# Nanobody mutations against ribosome-binding factor A

The target is ribosome-binding factor A from unclassified Chloroflexota.

Target sequence: MATTRRQKRIGELLKEELGILLLREARDPRLVGVTVTEVEISPDLGHARVFISLIGDEAERAGALEALDHASGFLRRQLAGRLDLRRVPRLSFHFDESMERGQRILSILHQIEQAHEDEET

Starting nanobody, numbered sequentially along the chain: QVKLEESGGGLVQAGGSLRLSCAASGSTISNYRMGWFRQAPGKEREFVADIPPDGDGAYYADSVKGRFTIYRDNYKNTVYLQMNSLKPEDTAVYYCNADDEDNNEEYWGQGTQVTVSS

Predicted complex (target, then binder):
Amino acid sequence: MATTRRQKRIGELLKEELGILLLREARDPRLVGVTVTEVEISPDLGHARVFISLIGDEAERAGALEALDHASGFLRRQLAGRLDLRRVPRLSFHFDESMERGQRILSILHQIEQAHEDEET
Amino acid sequence: QVKLEESGGGLVQAGGSLRLSCAASGSTISNYRMGWFRQAPGKEREFVADIPPDGDGAYYADSVKGRFTIYRDNYKNTVYLQMNSLKPEDTAVYYCNADDEDNNEEYWGQGTQVTVSS
């Protein structure tokens, strides 16, 4: 329970800070328009899987991942300074390939949940 | 600088097993988080597993949990990936990765092909 809460807190913090850093580092044209959609962190807090989205073809998506991998060390150093962390988790970057399918499912679920929310005190 | 060399890939039938090895040279891996990633043709590279420097708390992608086991032998300067119950969707080039958590630097191997036939 405590580890899960800490994982969630660190993941949300990383998502927010990475979003800010990517906006500042958009000098590489391949990173323009890249959005961080989710950060999943390992139980030992040593590895953060960063999920991203970008509207583009296969080559543009591959280029974005290459640019992120090249920037990984820089991003970790910036995060260490901002978050006062002794050890920043290793970052790995992944496209949210199921995002469109998941968004459709979530949209349907949210419509059902919204229809029921009006019944709550 | 650490250099990583993968081995143990090959062709295997579905349901079979393979063990990948990643031998490191140039530096000891005792302080590195070691891991495996894979990339299938036409797909982005995906995380498979990694293991902290002390070996406690191996971390797996959901798609391989229960089938794959990562372990390290710091004396041999090598990390392993035992792959059991292999499926055709496990077909990919598997890359070894070393991450120096203290210096925020990472290193990659050249990859080894794993092909799982049905």

All structures and binding outcomes here are computed predictions, not measurements.

## 1. N103D

N103D ranks about level with the starting design, which remains the current lead. Neither asparagine nor aspartate at this CDR3 position keeps a steady contact with the target, so the added charge probably has little to act on.

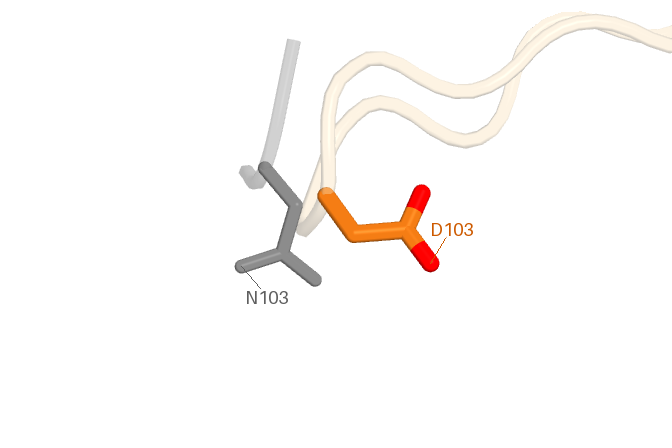
Close-up of N103D, old side chain gray and new one orange, with no target residue (blue in other close-ups) near enough to draw. The close-ups each come from a single predicted structure, whose polar contacts are dashed; the text follows the consensus of the predictions, so the two can differ.

## 2. R33N

R33N scores far below the current lead. In CDR1, Arg33 forms a salt bridge with target Asp44 and rests against target Gly46, hydrogen-bonding to its backbone. The mutant cannot be placed reliably, plausibly because asparagine lacks both the reach and the charge.

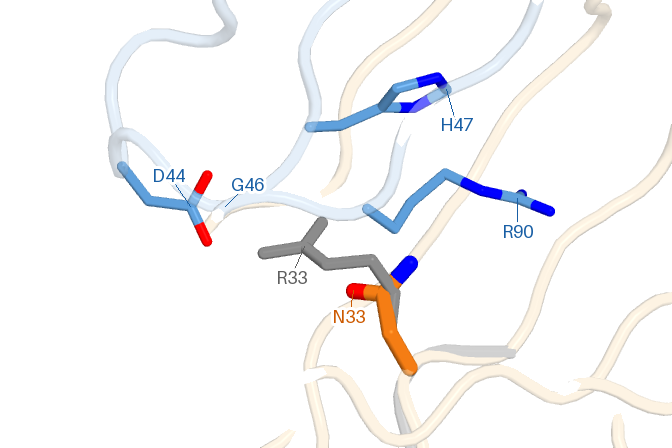
R33N overlaid on the earlier pose, with target Asp44, Gly46 and His47.

## 3. N104D

N104D ranks far worse. Asn104 in CDR3 lies against target Arg76 and hydrogen-bonds to it, whereas the mutant has no dependable binding pose. The contacts do not explain this, since aspartate could pair with arginine. One possibility is that a loop already carrying Asp99, Asp100, Glu101 and Asp102 tolerates another acid poorly at this spot.

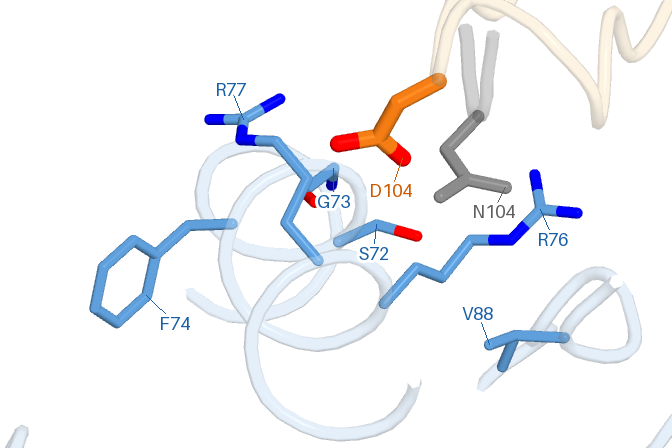
N104D overlaid on the earlier pose, with target Gly73, Arg76 and Arg77.

## 4. D50Q

With D50Q, predicted affinity is much lower. Asp50 in CDR2 touches target His47 and shares a hydrogen bond with it; with glutamine, the docking becomes uncertain. Glutamine can also hydrogen-bond, so the shorter length or negative charge of aspartate may be what matters.

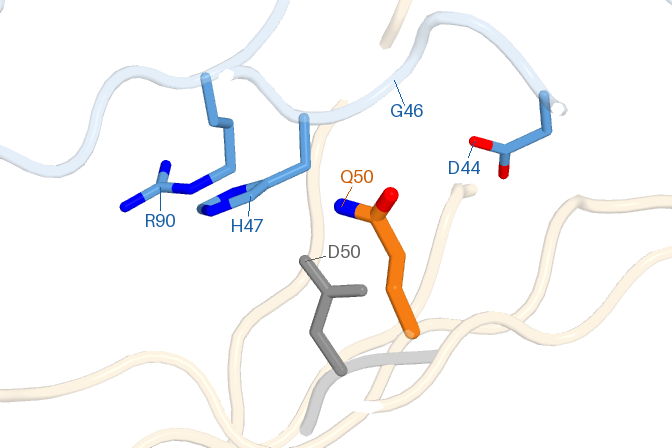
D50Q beside target Asp44, Gly46, His47 and Arg90.

## 5. D99V

D99V underperforms badly in silico. Asp99 in CDR3 makes a salt bridge to target Arg76 and sits against target Arg90. Valine offers no charge to either arginine, which may be why no convincing complex emerges.

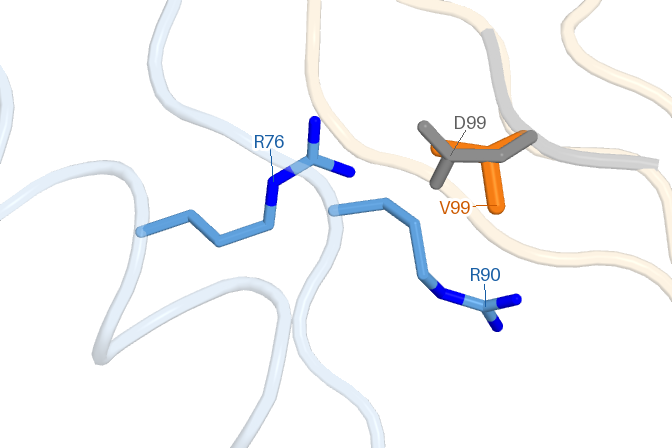
D99V overlaid on the earlier pose, with target Arg76 and Arg90.

## 6. Y59H

Y59H is expected to reduce affinity sharply. Tyr59 in CDR2 spreads across target Ser42, Pro43, His47 and Arg49, while the mutant's placement is unresolved. Histidine's smaller, more polar ring probably covers this patch poorly.

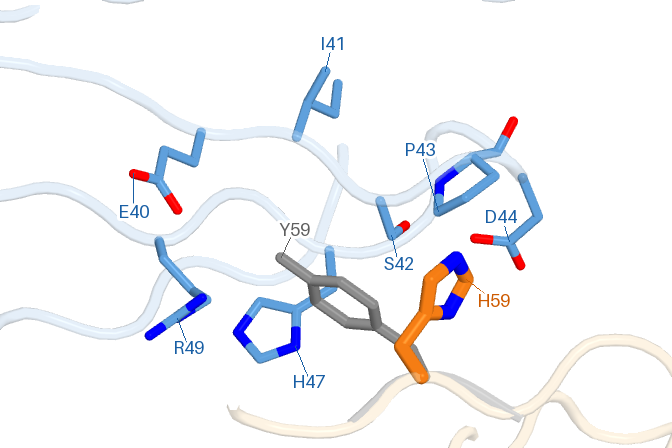
Y59H overlaid on the earlier pose, with target Ser42, Pro43, His47 and Arg49.

## 7. P52E

P52E ranks far worse than the current lead. Pro52 in CDR2 only grazes target Asp44, yet its replacement leaves no trustworthy pose. Glutamate may repel that aspartate, or the loop may need proline's rigidity.

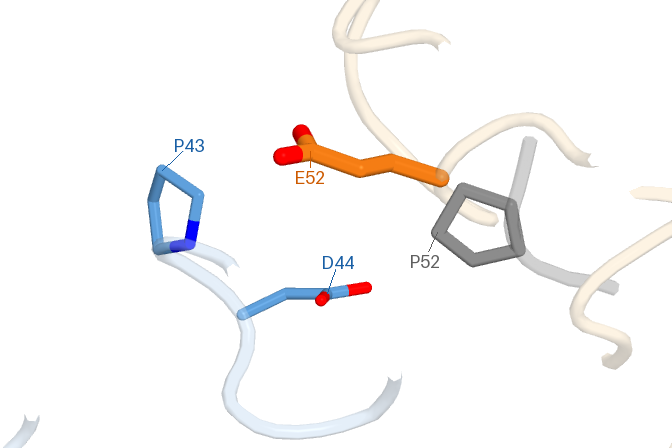
P52E next to target Pro43 and Asp44.

## 8. D99Q

D99Q scores far below the current lead. It removes the charge that pairs binder Asp99 with target Arg76, beside target Arg90, and the modelled complex becomes unreliable. Polar glutamine fares like nonpolar valine, suggesting that this position needs a negative charge.

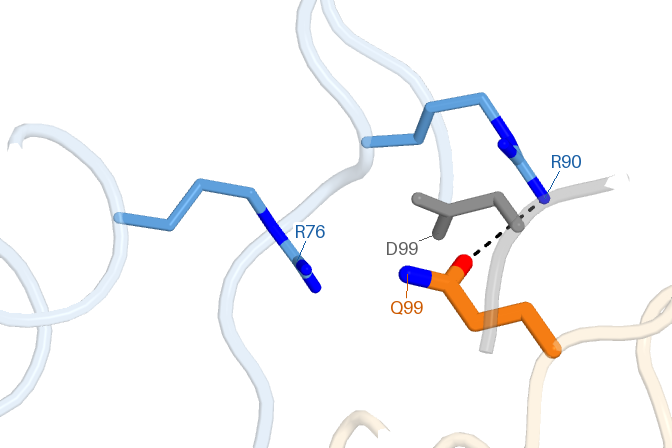
D99Q with target Arg76 and Arg90.

## 9. E101G

E101G scores above the current lead and is carried forward. Glu101 in CDR3 leans on target Arg87 and forms a salt bridge with it, whereas Gly101 merely brushes target Arg76. The contacts alone do not account for the gain. Glycine may let the loop settle more comfortably, or removing an acid may ease repulsion within it.

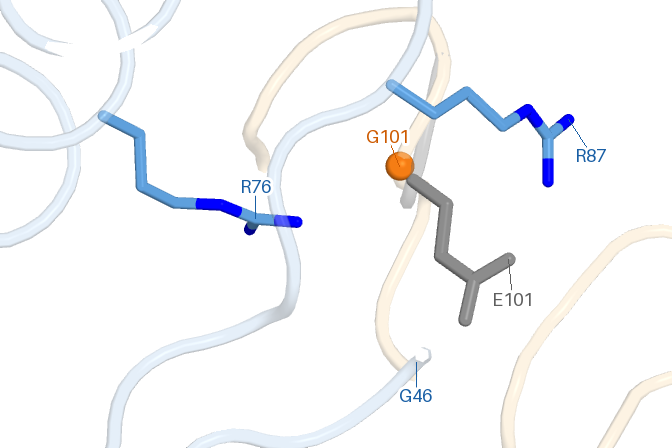
E101G with target Gly46, Arg76 and Arg87.

## 10. R33K

R33K, added to the E101G lead, makes predicted affinity far lower. Here binder Arg33 pairs with target Asp44 and touches target Gly46 and His47. Lysine keeps the positive charge but yields no well-defined complex, so arginine's length and flat, hydrogen-bonding guanidinium group appear to matter too.

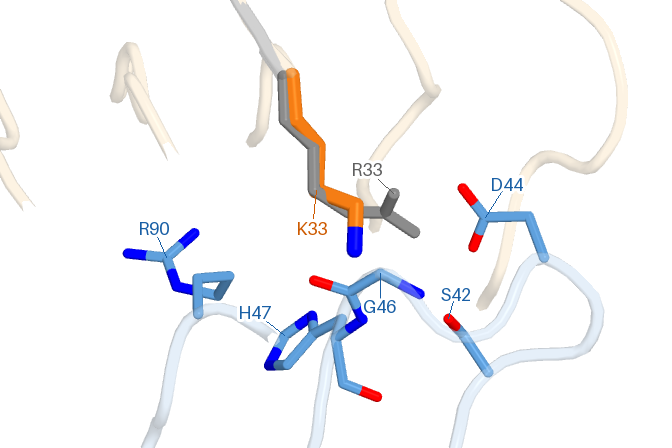
R33K overlaid on the earlier pose, with target Asp44, Gly46 and His47.

## 11. N104D

N104D, now alongside Gly101, ranks about the same as the current lead and is not kept. Binder Asn104's hydrogen bond and packing with target Arg76 give way to a salt bridge from Asp104 to target Arg77, apparently an even trade. Only E101G separates this mutant from mutant 3, so the effect of N104D depends on the surrounding loop, perhaps on its charge or flexibility.

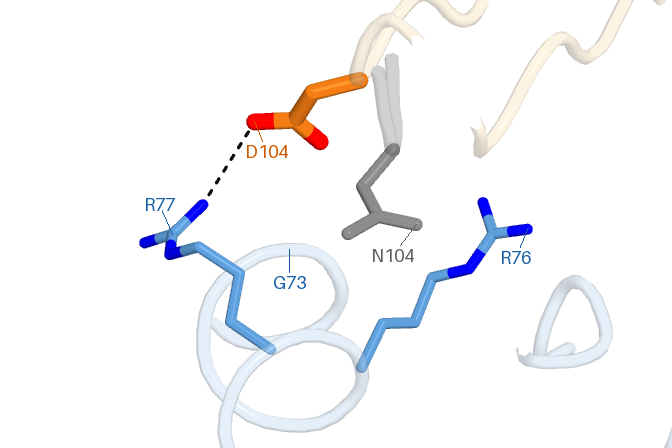
N104D near target Gly73, Arg76 and Arg77.

## 12. Y59Q

Y59Q underperforms by a wide margin in silico. Of the patch that binder Tyr59 covers, glutamine retains only target Ser42. Elsewhere, binder Phe47 loses touch with target Arg49, and binder Asn104 loses its hydrogen bond to target Arg76. The tyrosine may therefore help seat the wider interface.

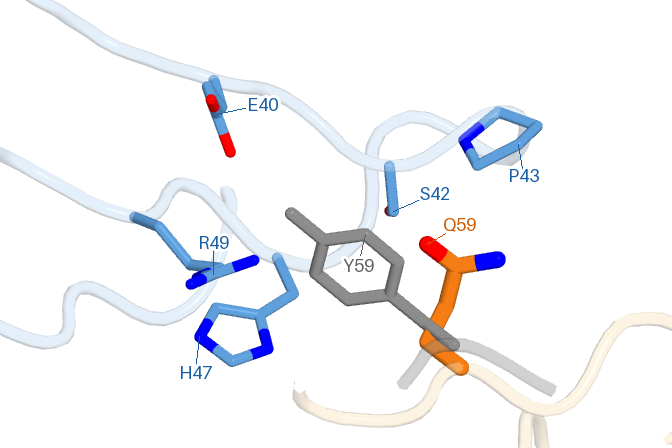
Y59Q with target Ser42, Pro43, His47 and Arg49.

## 13. N104F

N104F is expected to enhance affinity, and it joins E101G in the current lead. Where binder Asn104 touches and hydrogen-bonds to target Arg76, phenylalanine lies against both Arg76 and Arg77 on that target helix. Aromatic rings suit arginine through cation–π attraction and contact with its aliphatic stem, and the broader packing likely outweighs the lost hydrogen bond.

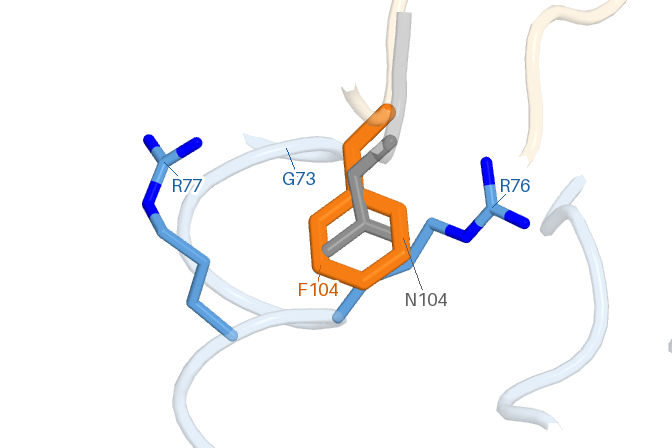
N104F beside target Gly73, Arg76 and Arg77.

## 14. Y59T

Y59T ranks far worse than the double mutant. In this lead, binder Tyr59 covers its usual patch and also hydrogen-bonds to target Arg49; threonine makes no lasting target contact. Binder Phe47 also gives up target Arg49 and picks up target His94. As with histidine and glutamine, the side chain seems too small to stand in for tyrosine.

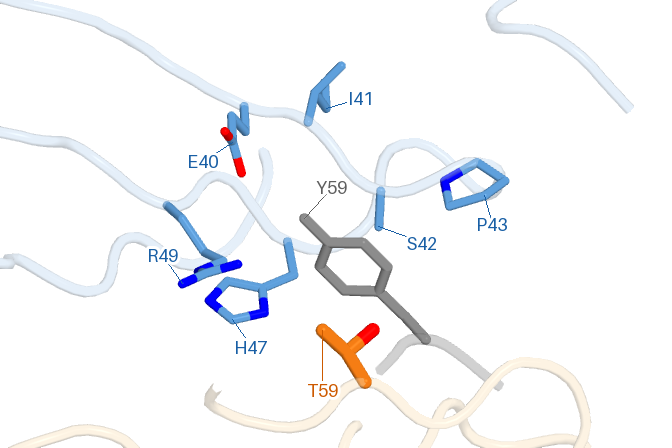
Y59T with target Ser42, Pro43, His47 and Arg49.

## 15. R33I

For R33I, predicted affinity is much lower. Binder Arg33 holds target Asp44 in a salt bridge and rests on target Gly46, while the mutant finds no reliable orientation. Isoleucine cannot pair with aspartate, and together with asparagine and lysine it points to a specific need for arginine.

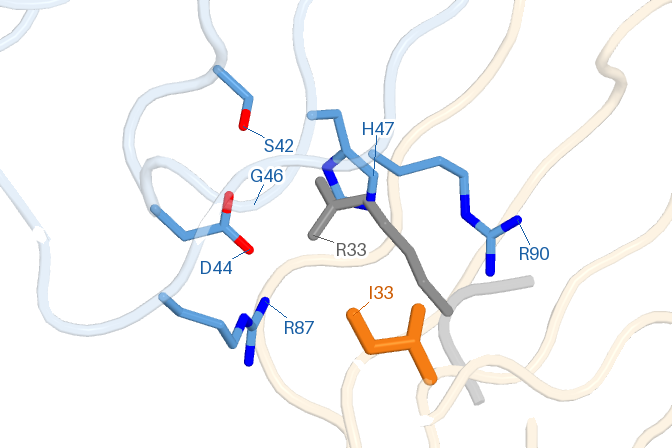
R33I overlaid on the earlier pose, with target Asp44, Gly46 and His47.

## 16. N97L

N97L scores below the current lead and is dropped. Asn97 in CDR3 hydrogen-bonds to target Arg90, which leucine only presses against. The salt bridge from binder Arg45 to target Asp69 also disappears, as does the hydrogen bond from binder Tyr59 to target Arg49. The small polar side chain may help keep the two surfaces aligned.

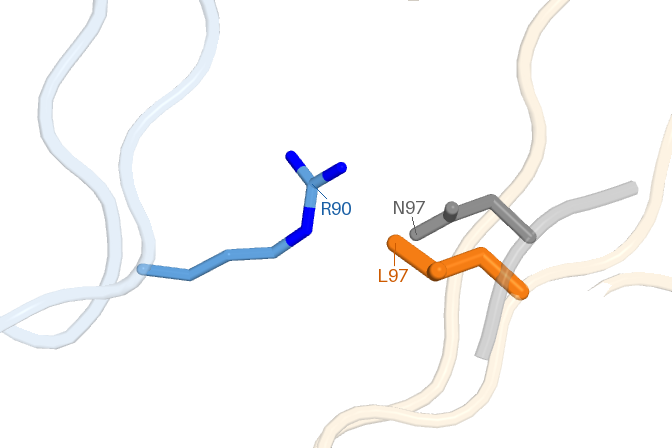
N97L beside target Arg90.

## The overall best design

The best design carries E101G and N104F. It ranks far better than the starting nanobody, and its interface is predicted with confidence.

Final sequence: QVKLEESGGGLVQAGGSLRLSCAASGSTISNYRMGWFRQAPGKEREFVADIPPDGDGAYYADSVKGRFTIYRDNYKNTVYLQMNSLKPEDTAVYYCNADDGDNFEEYWGQGTQVTVSS

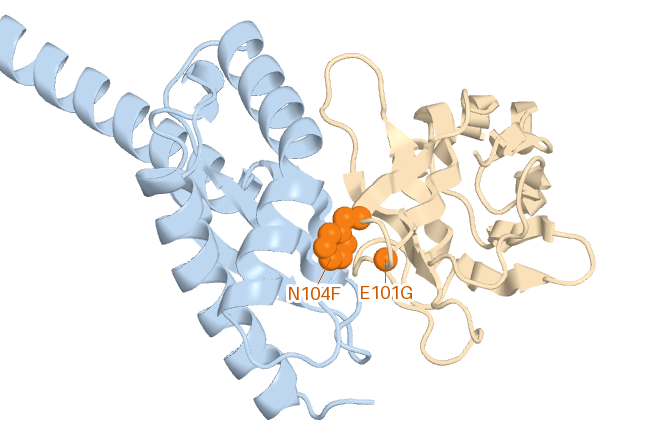
The whole final complex, target pale blue and binder pale orange, with E101G and N104F marked as orange spheres.

## What this target wants from a binder

Around target residues 42 to 49, the predictions favor three specific binder side chains: Arg33 to pair with Asp44, Asp50 to hydrogen-bond to His47, and Tyr59 to cover Ser42, Pro43, His47 and Arg49. Every replacement tried at these positions ranks far worse, even lysine for arginine.

The target's arginines are met mainly by CDR3. Here the predictions favor an acid at binder position 99 for Arg76, a hydrogen-bonding asparagine at 97 for Arg90, and an aromatic ring at 104 against Arg76 and Arg77. They also prefer glycine to glutamate at 101, despite the salt bridge this gives up.

Other binder residues complete the modelled interface, although no mutation tests them. Phe37 meets target Arg90 and Ser92, Glu44 meets target Leu65 and Phe95, and Phe47 meets target His47 and Arg49. Binder Arg45 and Glu106 form salt bridges with target Asp69 and Arg90, respectively.

On the binder, the predictions argue against replacing Arg33, shrinking Tyr59, neutralizing Asp50 or Asp99, putting leucine at 97, or swapping Pro52 for an acid next to target Asp44. Extra negative charge at 103 or 104 brings no predicted gain, even against this arginine-rich surface.